Researcher: A histidine on a loop marks this site on the target, a rosid protein containing a replication protein A OB domain. The binder is an antibody Fv, numbered sequentially along each chain.

Target: MDTSSPAVFVNAELLRMHVGRKVRAVVQVIQSDGEISTGKSTDEHQLSVRGLPHVSLMSYVEVIGIAESDQSIRAEIWTNFGNTFGMSY

Starting design: VH: QVQLVQSGAEVKKPGASVKLSCKASGFTFTDYDISWVRQAPGQGLEWMGEINPEYGVTNYAQKFQGRVTITADTSTSTAYMELSSLRSEDTAVYYCAREIDIIFPSPHRQSYYYFDSWGQGTLVTVSS VL: DIQMTQSPSSLSASVGDKVTITCHASQGISNRLAWYQQKPGKAPKPLIYAASILQSGVPSRFSGGGSGADYTLTISSLQPEDFATYYCQQTRSWSLTFGQGTKVEIK

In silico complex, binder last:
């Protein structure tokens, strides 16, 4: 159903400019307390991802979702690249 | 052959700590997360936590937060679990297990997780 | 935490019977479900991952199904070596919870 909404590619610093919008970010998952995962963004700053399923610790994940705040994304779609980051992976 | 070989049975008094080992062989230790799971006599399985051995990053079940410490020594391919402030209800068989994260390519590289290889278990008895 | 409830807690069956065990999650887990078999005195052994995919070496009489929050393990024709306790596990959340187990006994 949601087939074509463009997602703005962001890092942690840019997220604040897109609150309420659909965003795309790559994070390395370093911690989770259940519903909230902490990820290291491509700019080395941290952001939070709500609703990310369990993945191997330190995995690189691309998250597509809604920026809920200047530091958090509510995940809708995710892509697990594993422990070695690469677009063609 | 993937193997996880655990340390021998332990008998402890309440208030003590126990540190169990889990030696891996037959695979690249740093490529897989390791979980610890316990089973009290006649009871089901209870997940305690996990570690990424390469980075030492851990994730613990809330119930054990503050009492459990999971570590890994990559030079010996050995994971450890230490449980402190033992009580009689901590009497259980403790397992280590290798985690597999299966990533399916389509439509988005989705992650599916399970434990494919388990250690033989270590009985820890806590009694006065 | 996602709670996993298995039904039944135990059952008695004869060799050749079809056995179905259900597993209910307290919320949807998107097929992030594994099944394990455990015999007395032994470590659990994986049977199924991703709700329906058989682990290598597992006989084809085992099958998994379901979606969302409700999943099943089916043994199409029970064999003597299948008398064991079976556990489901969700792996959707960061607290990897198990069901309470289902003991399958000889009738």
């Amino acid at each position: 159903m949601d087939t074509s909404s463009p997602a703005v590619f962001v890092n942690a610093e840019l997220l604040r400019m897109h609150v309420g919008r659909k965003v795309r970010a790559v994070v390395q998952v370093i911690q989770s307390d259940g519903e909230i995962s902490t990820g290291k963004s491509t700019d080395e700053h941290q952001l939070s991802v709500r609703g990310l399923p369990h993945v191997s610790l330190m995995s690189y994940v691309e998250v597509i979702g809604i920026a809920e705040s200047d530091q958090s994304i509510r995940a809708e779609i995710w892509t697990n690249f594993g422990n070695t980051f690469g677009m063609s992976y | 052959q993937v193997q996880l070989v655990q340390s021998g049975a332990e008998v402890k008094k309440p208030g003590a700590s126990v540190k169990l080992s889990c030696k891996a062989s037959g695979f690249t230790f740093t490529d897989y997360d390791i979980s610890w799971v316990r089973q009290a006599p006649g009871q089901g399985l209870e997940w305690m936590g996990e570690i990424n051995p390469e980075y030492g990053v851990t994730n613990y079940a809330q119930k054990f937060q503050g009492r459990v410490t999971i570590t890994a020594d990559t030079s010996t391919s050995t994971a450890y679990m230490e449980l402190s402030s033992l009580r009689s209800e901590d009497t259980a068989v403790y397992y280590c297990a290798r985690e597999i994260d299966i990533i399916f390519p389509s439509p988005h590289r989705q992650s599916y997780y399970y434990f494919d290889s388990w250690g033989q278990g270590t009985l820890v008895t806590v009694s006065s | 935490d996602i709670q996993m409830t298995q039904s039944p807690s135990s059952l008695s069956a004869s060799v050749g019977d079809k056995v179905t065990i259900t597993c209910h999650a307290s919320q949807g887990i998107s097929n992030r479900l594994a099944w394990y078999q455990q015999k007395p005195g032994k470590a659990p052994k994986p049977l199924i991952y991703a709700a329906s995919i058989l682990q290598s070496g597992v006989p084809s009489r085992f099958s998994g199904g379901g979606s969302g929050a409700d999943y099943t393990l089916t043994i199409s024709s029970l064999q003597p070596e299948d008398f064991a306790t079976y556990y489901c596990q969700q792996t959707r959340s960061w607290s990897l919870t198990f069901g309470q187990g289902t003991k399958v006994e000889i009738k």

How do they meet?

Modeller: All structures and outcomes here are computed, and none is measured. That histidine, target H54, lies between heavy-chain E50 and light-chain CDR-L3. Further along its loop, CDR-H2 covers target L57 and the adjoining M58, while CDR-H3 reaches a strand carrying target W78, T79 and N80.

Researcher: What does heavy-chain Y113V + light-chain R32Y + W94F do?

Modeller: It is predicted to be harmless, with no gain, so the parent, our running best, stays. In CDR-H3, valine still touches target H54 and V55 but loses tyrosine's hydrogen bond to S56. In CDR-L3, phenylalanine trades tryptophan's broad contact for target S32 and D33. The CDR-L1 tyrosine settles against target P53, perhaps compensating.

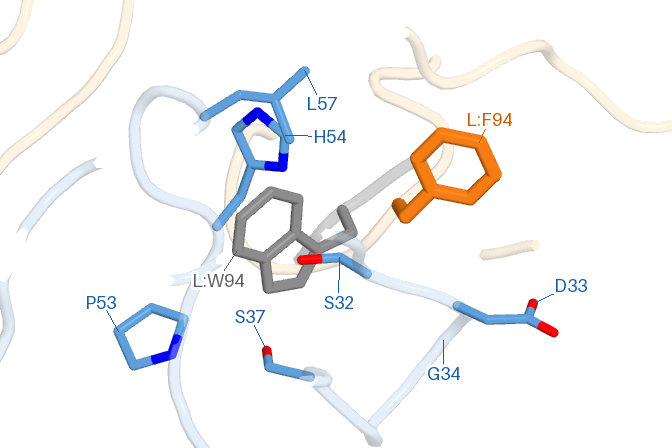
Light-chain W94F near target S32, D33 and H54, with the old side chain gray, the new one orange and the target blue. These views use one predicted model apiece and draw its polar contacts as dashes; the discussion ignores those that don't recur across predictions.

Researcher: And heavy-chain Y113K + light-chain L96M?

Modeller: The pair underperforms in silico and is dropped. Both original side chains lie against target H54, and the variant has no reliable placement. A positive charge may sit poorly beside that histidine, though methionine could share the blame.

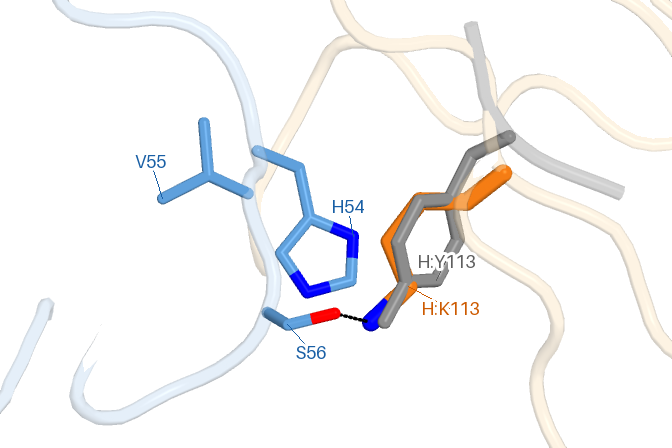
Heavy-chain Y113K beside target H54, V55 and S56.

Researcher: What about heavy-chain R109L + light-chain R32M?

Modeller: They are predicted to be harmless, leaving the parent in place. The CDR-H3 leucine keeps the backbone pairing with target N80 and the contact with T79, adding F81 but losing arginine's further bond to the N80 backbone. Methionine rests on target P53 and W78, which its predecessor only grazed. Nonpolar contact may offset the lost hydrogen bonding.

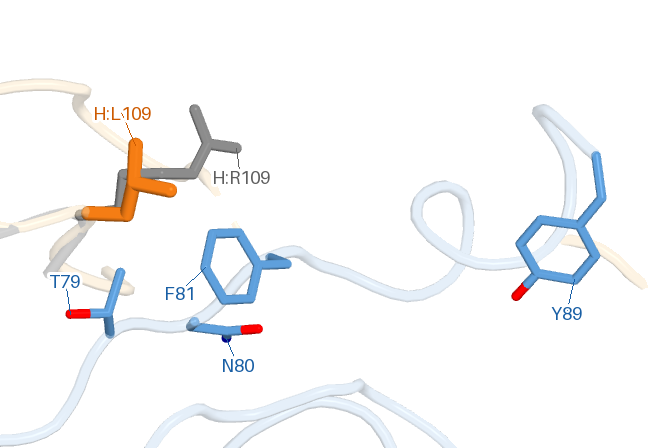
Heavy-chain R109L with target T79, N80 and F81.

Researcher: How does heavy-chain D33F + E50F + D101E fare?

Modeller: It is predicted to be very harmful. In the parent, D33 of CDR-H1 hydrogen-bonds to the target L57 backbone, E50 to H54, and D101 of CDR-H3 to S56 and N80. Phenylalanine cannot make such bonds and glutamate has a longer reach, which may explain why the variant docks so uncertainly.

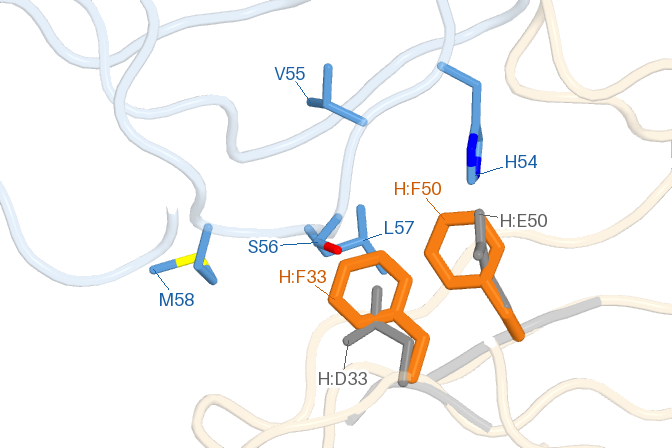
Heavy-chain D33F + E50F near target H54 and L57, laid onto the parent's pose.

Researcher: Suppose we take heavy-chain Y113V + light-chain T91S + L96V?

Modeller: This outperforms in silico and becomes the parent. Both valines touch target H54, and light-chain S91 pairs backbones with it, replacing light-chain R92 in that role. Heavy-chain W47 also reaches H54, and heavy-chain N59 bonds to the target S32 backbone. Smaller side chains may seat the histidine better, but no single mutation can be credited.

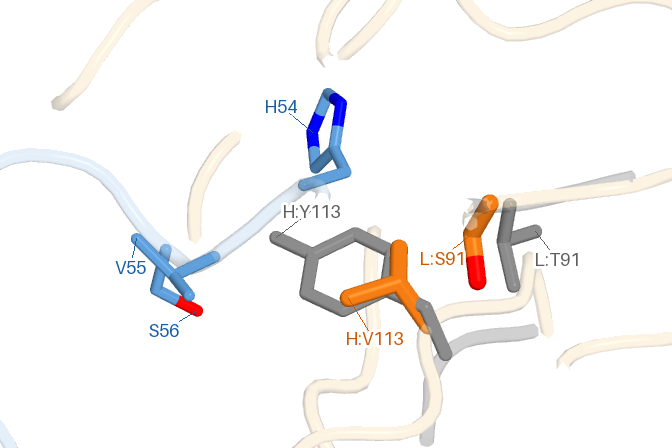
Heavy-chain Y113V + light-chain T91S around target H54, V55 and S56.

Researcher: What happens with heavy-chain F104S?

Modeller: It is predicted to be helpful and is carried forward. Neither side chain at this CDR-H3 position touches the target consistently, so contacts don't explain the gain. Serine might favor a better loop shape.

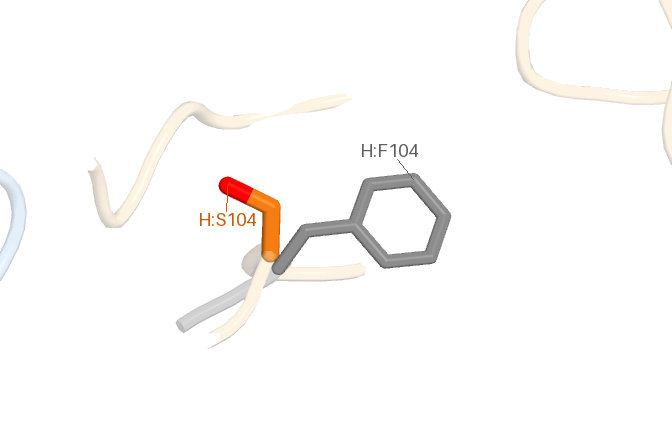
Heavy-chain F104S, with no target residue close enough to draw.

Researcher: And heavy-chain R109H + light-chain R92Y + W94Y?

Modeller: That trial underperforms badly in silico. In this parent, R109 lies along target T79, N80 and F81, R92 bonds to the G51 backbone and leans on W78, and W94 spans V29, S32, H54, V55 and L57. Disturbing them together leaves no trustworthy pose from which to assign blame.

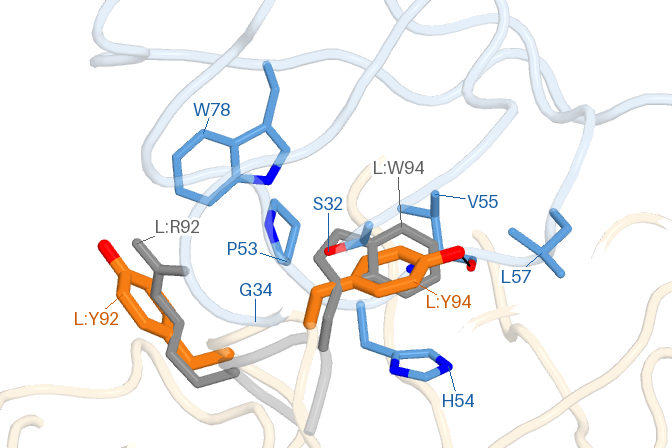
Light-chain W94Y + R92Y near target P53, H54 and W78.

Researcher: What of heavy-chain R109A + light-chain S93F?

Modeller: The pair is predicted to be very harmful. Alanine keeps the backbone pairing with target N80 but gives up arginine's other contacts along that strand. Phenylalanine, like the serine before it, only brushes target H54. The uncovered strand is a plausible cause, though S93F may contribute.

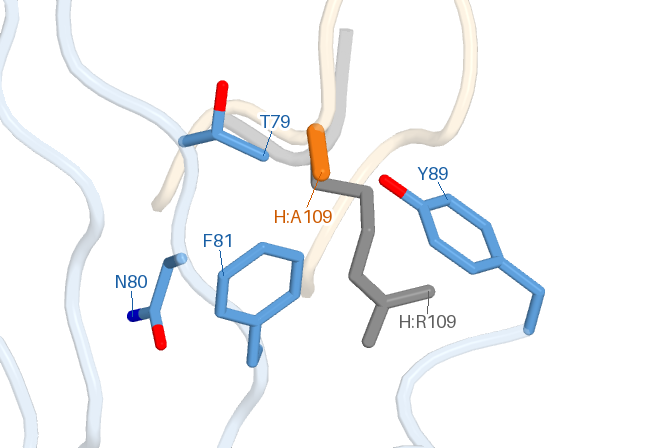
Heavy-chain R109A opposite target T79, N80 and F81.

Researcher: And heavy-chain R109H alone?

Modeller: It underperforms in silico. Histidine retains target T79 and the backbone pairing, but loses the fit against N80 and F81 and the extra hydrogen bond. A short, rigid ring probably follows this strand less well than a flexible chain.

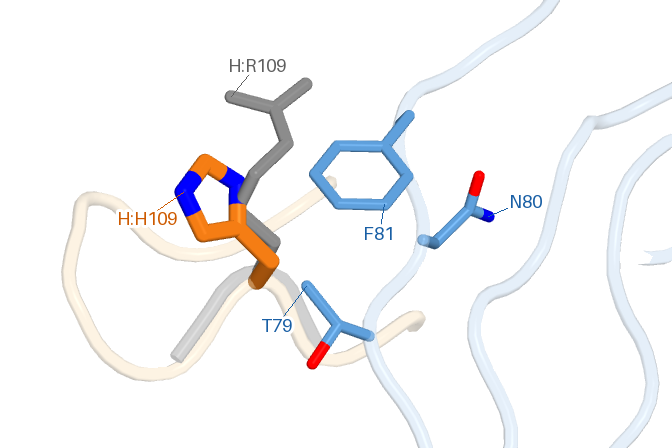
Heavy-chain R109H beside target T79, N80 and F81.

Researcher: How about heavy-chain R109Y + light-chain R92Y?

Modeller: A very harmful effect is predicted. The heavy-chain tyrosine loses the same contacts as histidine, again suggesting that rings fit poorly there. The light-chain tyrosine abandons target G51 and W78 for the H54 backbone, while heavy-chain W47 and light-chain V96 slip off H54.

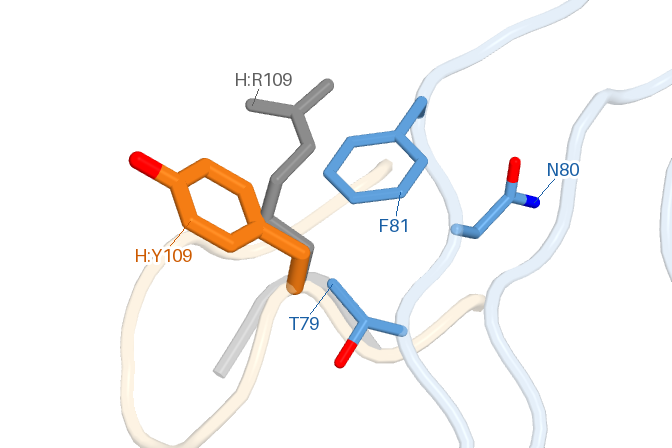
Heavy-chain R109Y against target T79, N80 and F81.

Researcher: What does heavy-chain Y55T + V57S + H108Y give?

Modeller: It underperforms by a wide margin in silico, with no dependable pose. In the parent's CDR-H2, Y55 rests on target M58 and V57 on I30, L57 and M58, while H108 of CDR-H3 only skims W78 and T79. Small polar residues probably cover that greasy patch poorly.

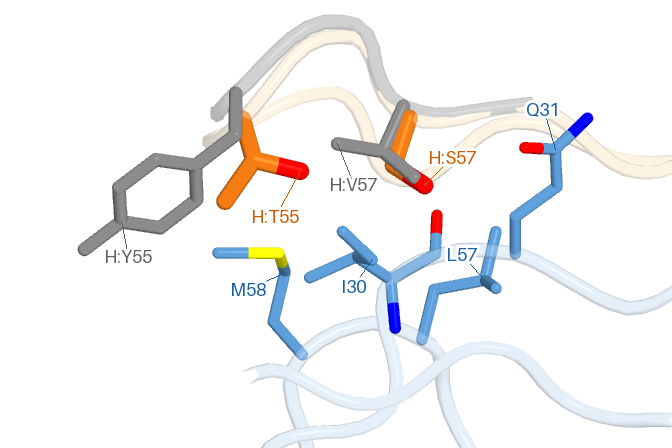
Heavy-chain V57S + Y55T near target I30, L57 and M58, overlaid on the parent's pose.

Researcher: And heavy-chain I103F?

Modeller: By itself it is predicted to be very harmful. Phenylalanine touches target N80 as isoleucine does, but heavy-chain R109 no longer lies against T79, N80 and F81. The larger ring seems to displace its CDR-H3 neighbor.

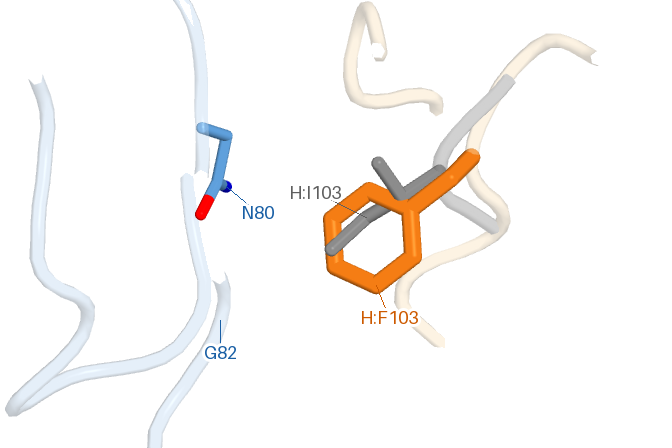
Heavy-chain I103F near target N80 and G82.

Researcher: What about heavy-chain R109Q + Q110I + light-chain R92N?

Modeller: The set is predicted to be harmless but no better, so the parent stays. Isoleucine loses Q110's hydrogen bonds to target W78, and the new glutamine shifts from N80 to bond with W78 instead. Asparagine gives up target G51 and W78. CDR-H3 appears to compensate by rearranging, with I103 reaching target F81 and H108 bonding to T79.

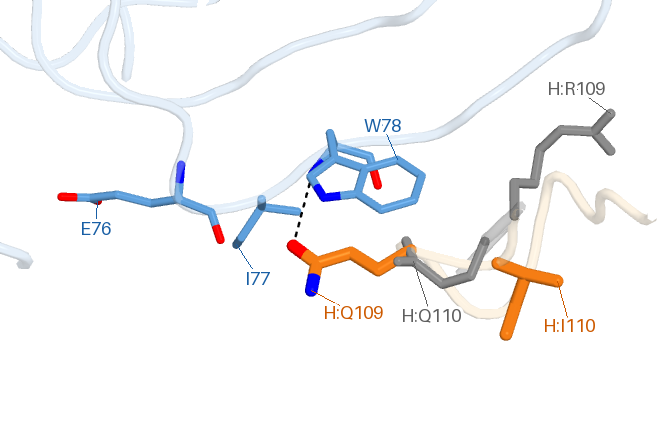
Heavy-chain R109Q + Q110I near target I77 and W78, with the parent laid onto the new pose.

Researcher: And heavy-chain D33N + light-chain R92Y + W94F?

Modeller: This combination underperforms in silico. Asparagine loses aspartate's bond to the target L57 backbone, tyrosine leaves G51 and W78 for P53 and H54, and phenylalanine lets go of L57 and S37. Heavy-chain N52 and V57 also lose their nonpolar contact with L57, so a looser hold on that leucine may be the cost.

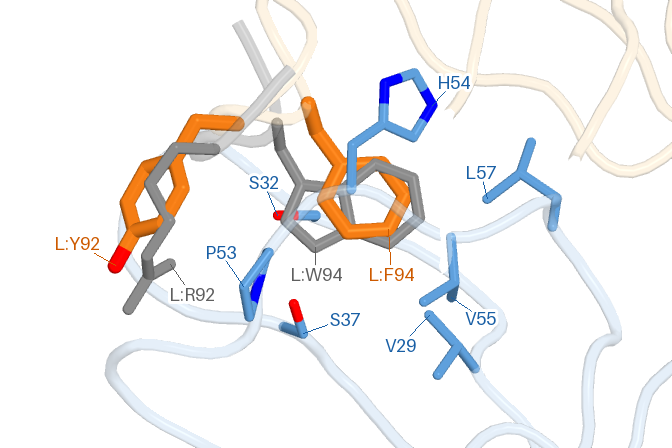
Light-chain W94F + R92Y near target P53, H54 and L57.

Researcher: How does heavy-chain I100Q + light-chain W94F do?

Modeller: It outperforms the parent in silico and replaces it. Phenylalanine keeps target V29, S32, H54 and V55, adding P53 while releasing L57 and S37, and light-chain S93 gains a bond to the target G34 backbone. Neither residue at position 100 of CDR-H3 makes a steady contact. W94F has had mixed results in other combinations, so the credit belongs to the pair.

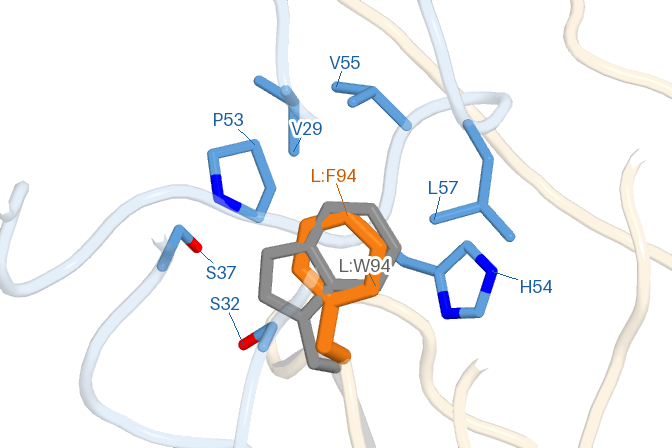
Light-chain W94F among target V29, S32, P53, H54 and V55.

Researcher: What about heavy-chain S111K + light-chain R92N?

Modeller: They are predicted to be very harmful, and the binder's position becomes uncertain. In the parent, S111 of CDR-H3 hydrogen-bonds to target N80, and R92 holds G51 and W78. Since R92N is tolerated in another combination, the long, charged lysine is the likelier problem.

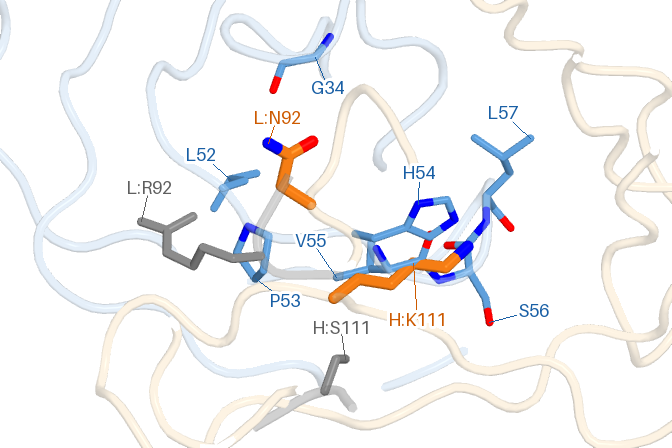
Heavy-chain S111K + light-chain R92N along the target loop from L52 to L57, laid onto the parent's pose.

Researcher: And heavy-chain Y55L?

Modeller: It underperforms in silico. Leucine still touches target M58, although light-chain S93 loses its bond to G34. Methionine often sits well against aromatic rings, so tyrosine may offer the better surface.

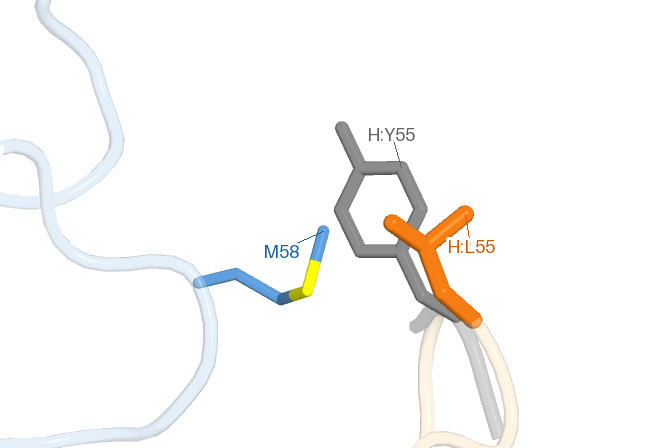
Heavy-chain Y55L beside target M58.

Researcher: What does heavy-chain E50R + N52D + D101E do?

Modeller: It is predicted to be very harmful, with no credible docked arrangement. The parent's E50 bonds to target H54, N52 to the L57 backbone, and D101 to S56 and N80. Reversing a charge, removing an amide donor and lengthening an acid could each upset that network.

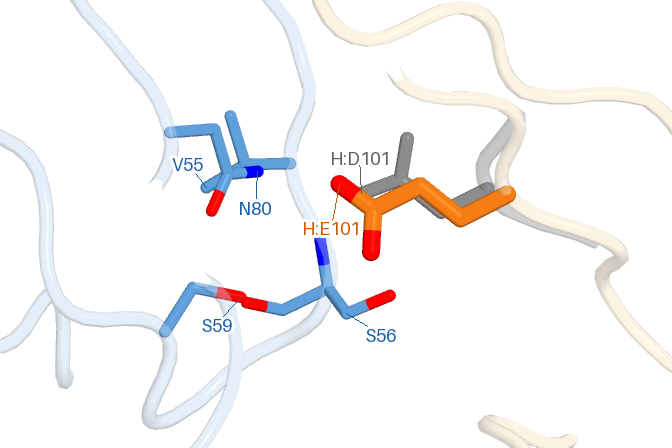
Heavy-chain D101E near target S56 and N80, overlaid on the parent's pose.

Researcher: Which design comes out best?

Modeller: The one with heavy-chain I100Q + F104S + Y113V and light-chain T91S + W94F + L96V. It far outperforms the start in silico, with a confidently modelled interface.

Final design: VH: QVQLVQSGAEVKKPGASVKLSCKASGFTFTDYDISWVRQAPGQGLEWMGEINPEYGVTNYAQKFQGRVTITADTSTSTAYMELSSLRSEDTAVYYCAREQDIISPSPHRQSYVYFDSWGQGTLVTVSS VL: DIQMTQSPSSLSASVGDKVTITCHASQGISNRLAWYQQKPGKAPKPLIYAASILQSGVPSRFSGGGSGADYTLTISSLQPEDFATYYCQQSRSFSVTFGQGTKVEIK

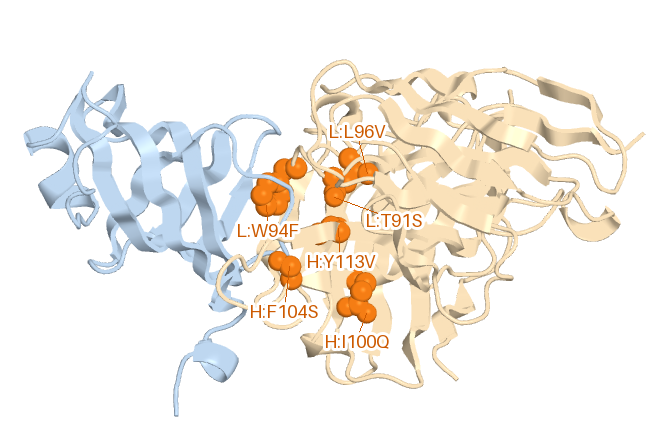
The whole final complex, target pale blue and binder pale orange, with side chains that differ from the start as orange spheres.

Researcher: So what does this target want?

Modeller: Around target H54, the predictions favor acidic partners at heavy-chain E50 and E99, small residues at heavy-chain 113 and light-chain 91 and 96, and phenylalanine or tryptophan at light-chain 94. Target S56, L57 and N80 suit the short hydrogen-bonding side chains of heavy-chain D33, N52, D101 and S111, although these are only ever changed alongside other mutations. Target M58 suits an aromatic at heavy-chain 55 with nonpolar V57 nearby. The strand from target T79 to F81 favors heavy-chain I103 and a flexible residue at 109, such as arginine, while light-chain R92 holds target G51 and W78.

The predictions argue against rings at heavy-chain 103 and 109 and, less cleanly, against alanine at 109, lysine at 111 or 113, tyrosine at light-chain 92, and any wholesale change to the polar network along the histidine's loop.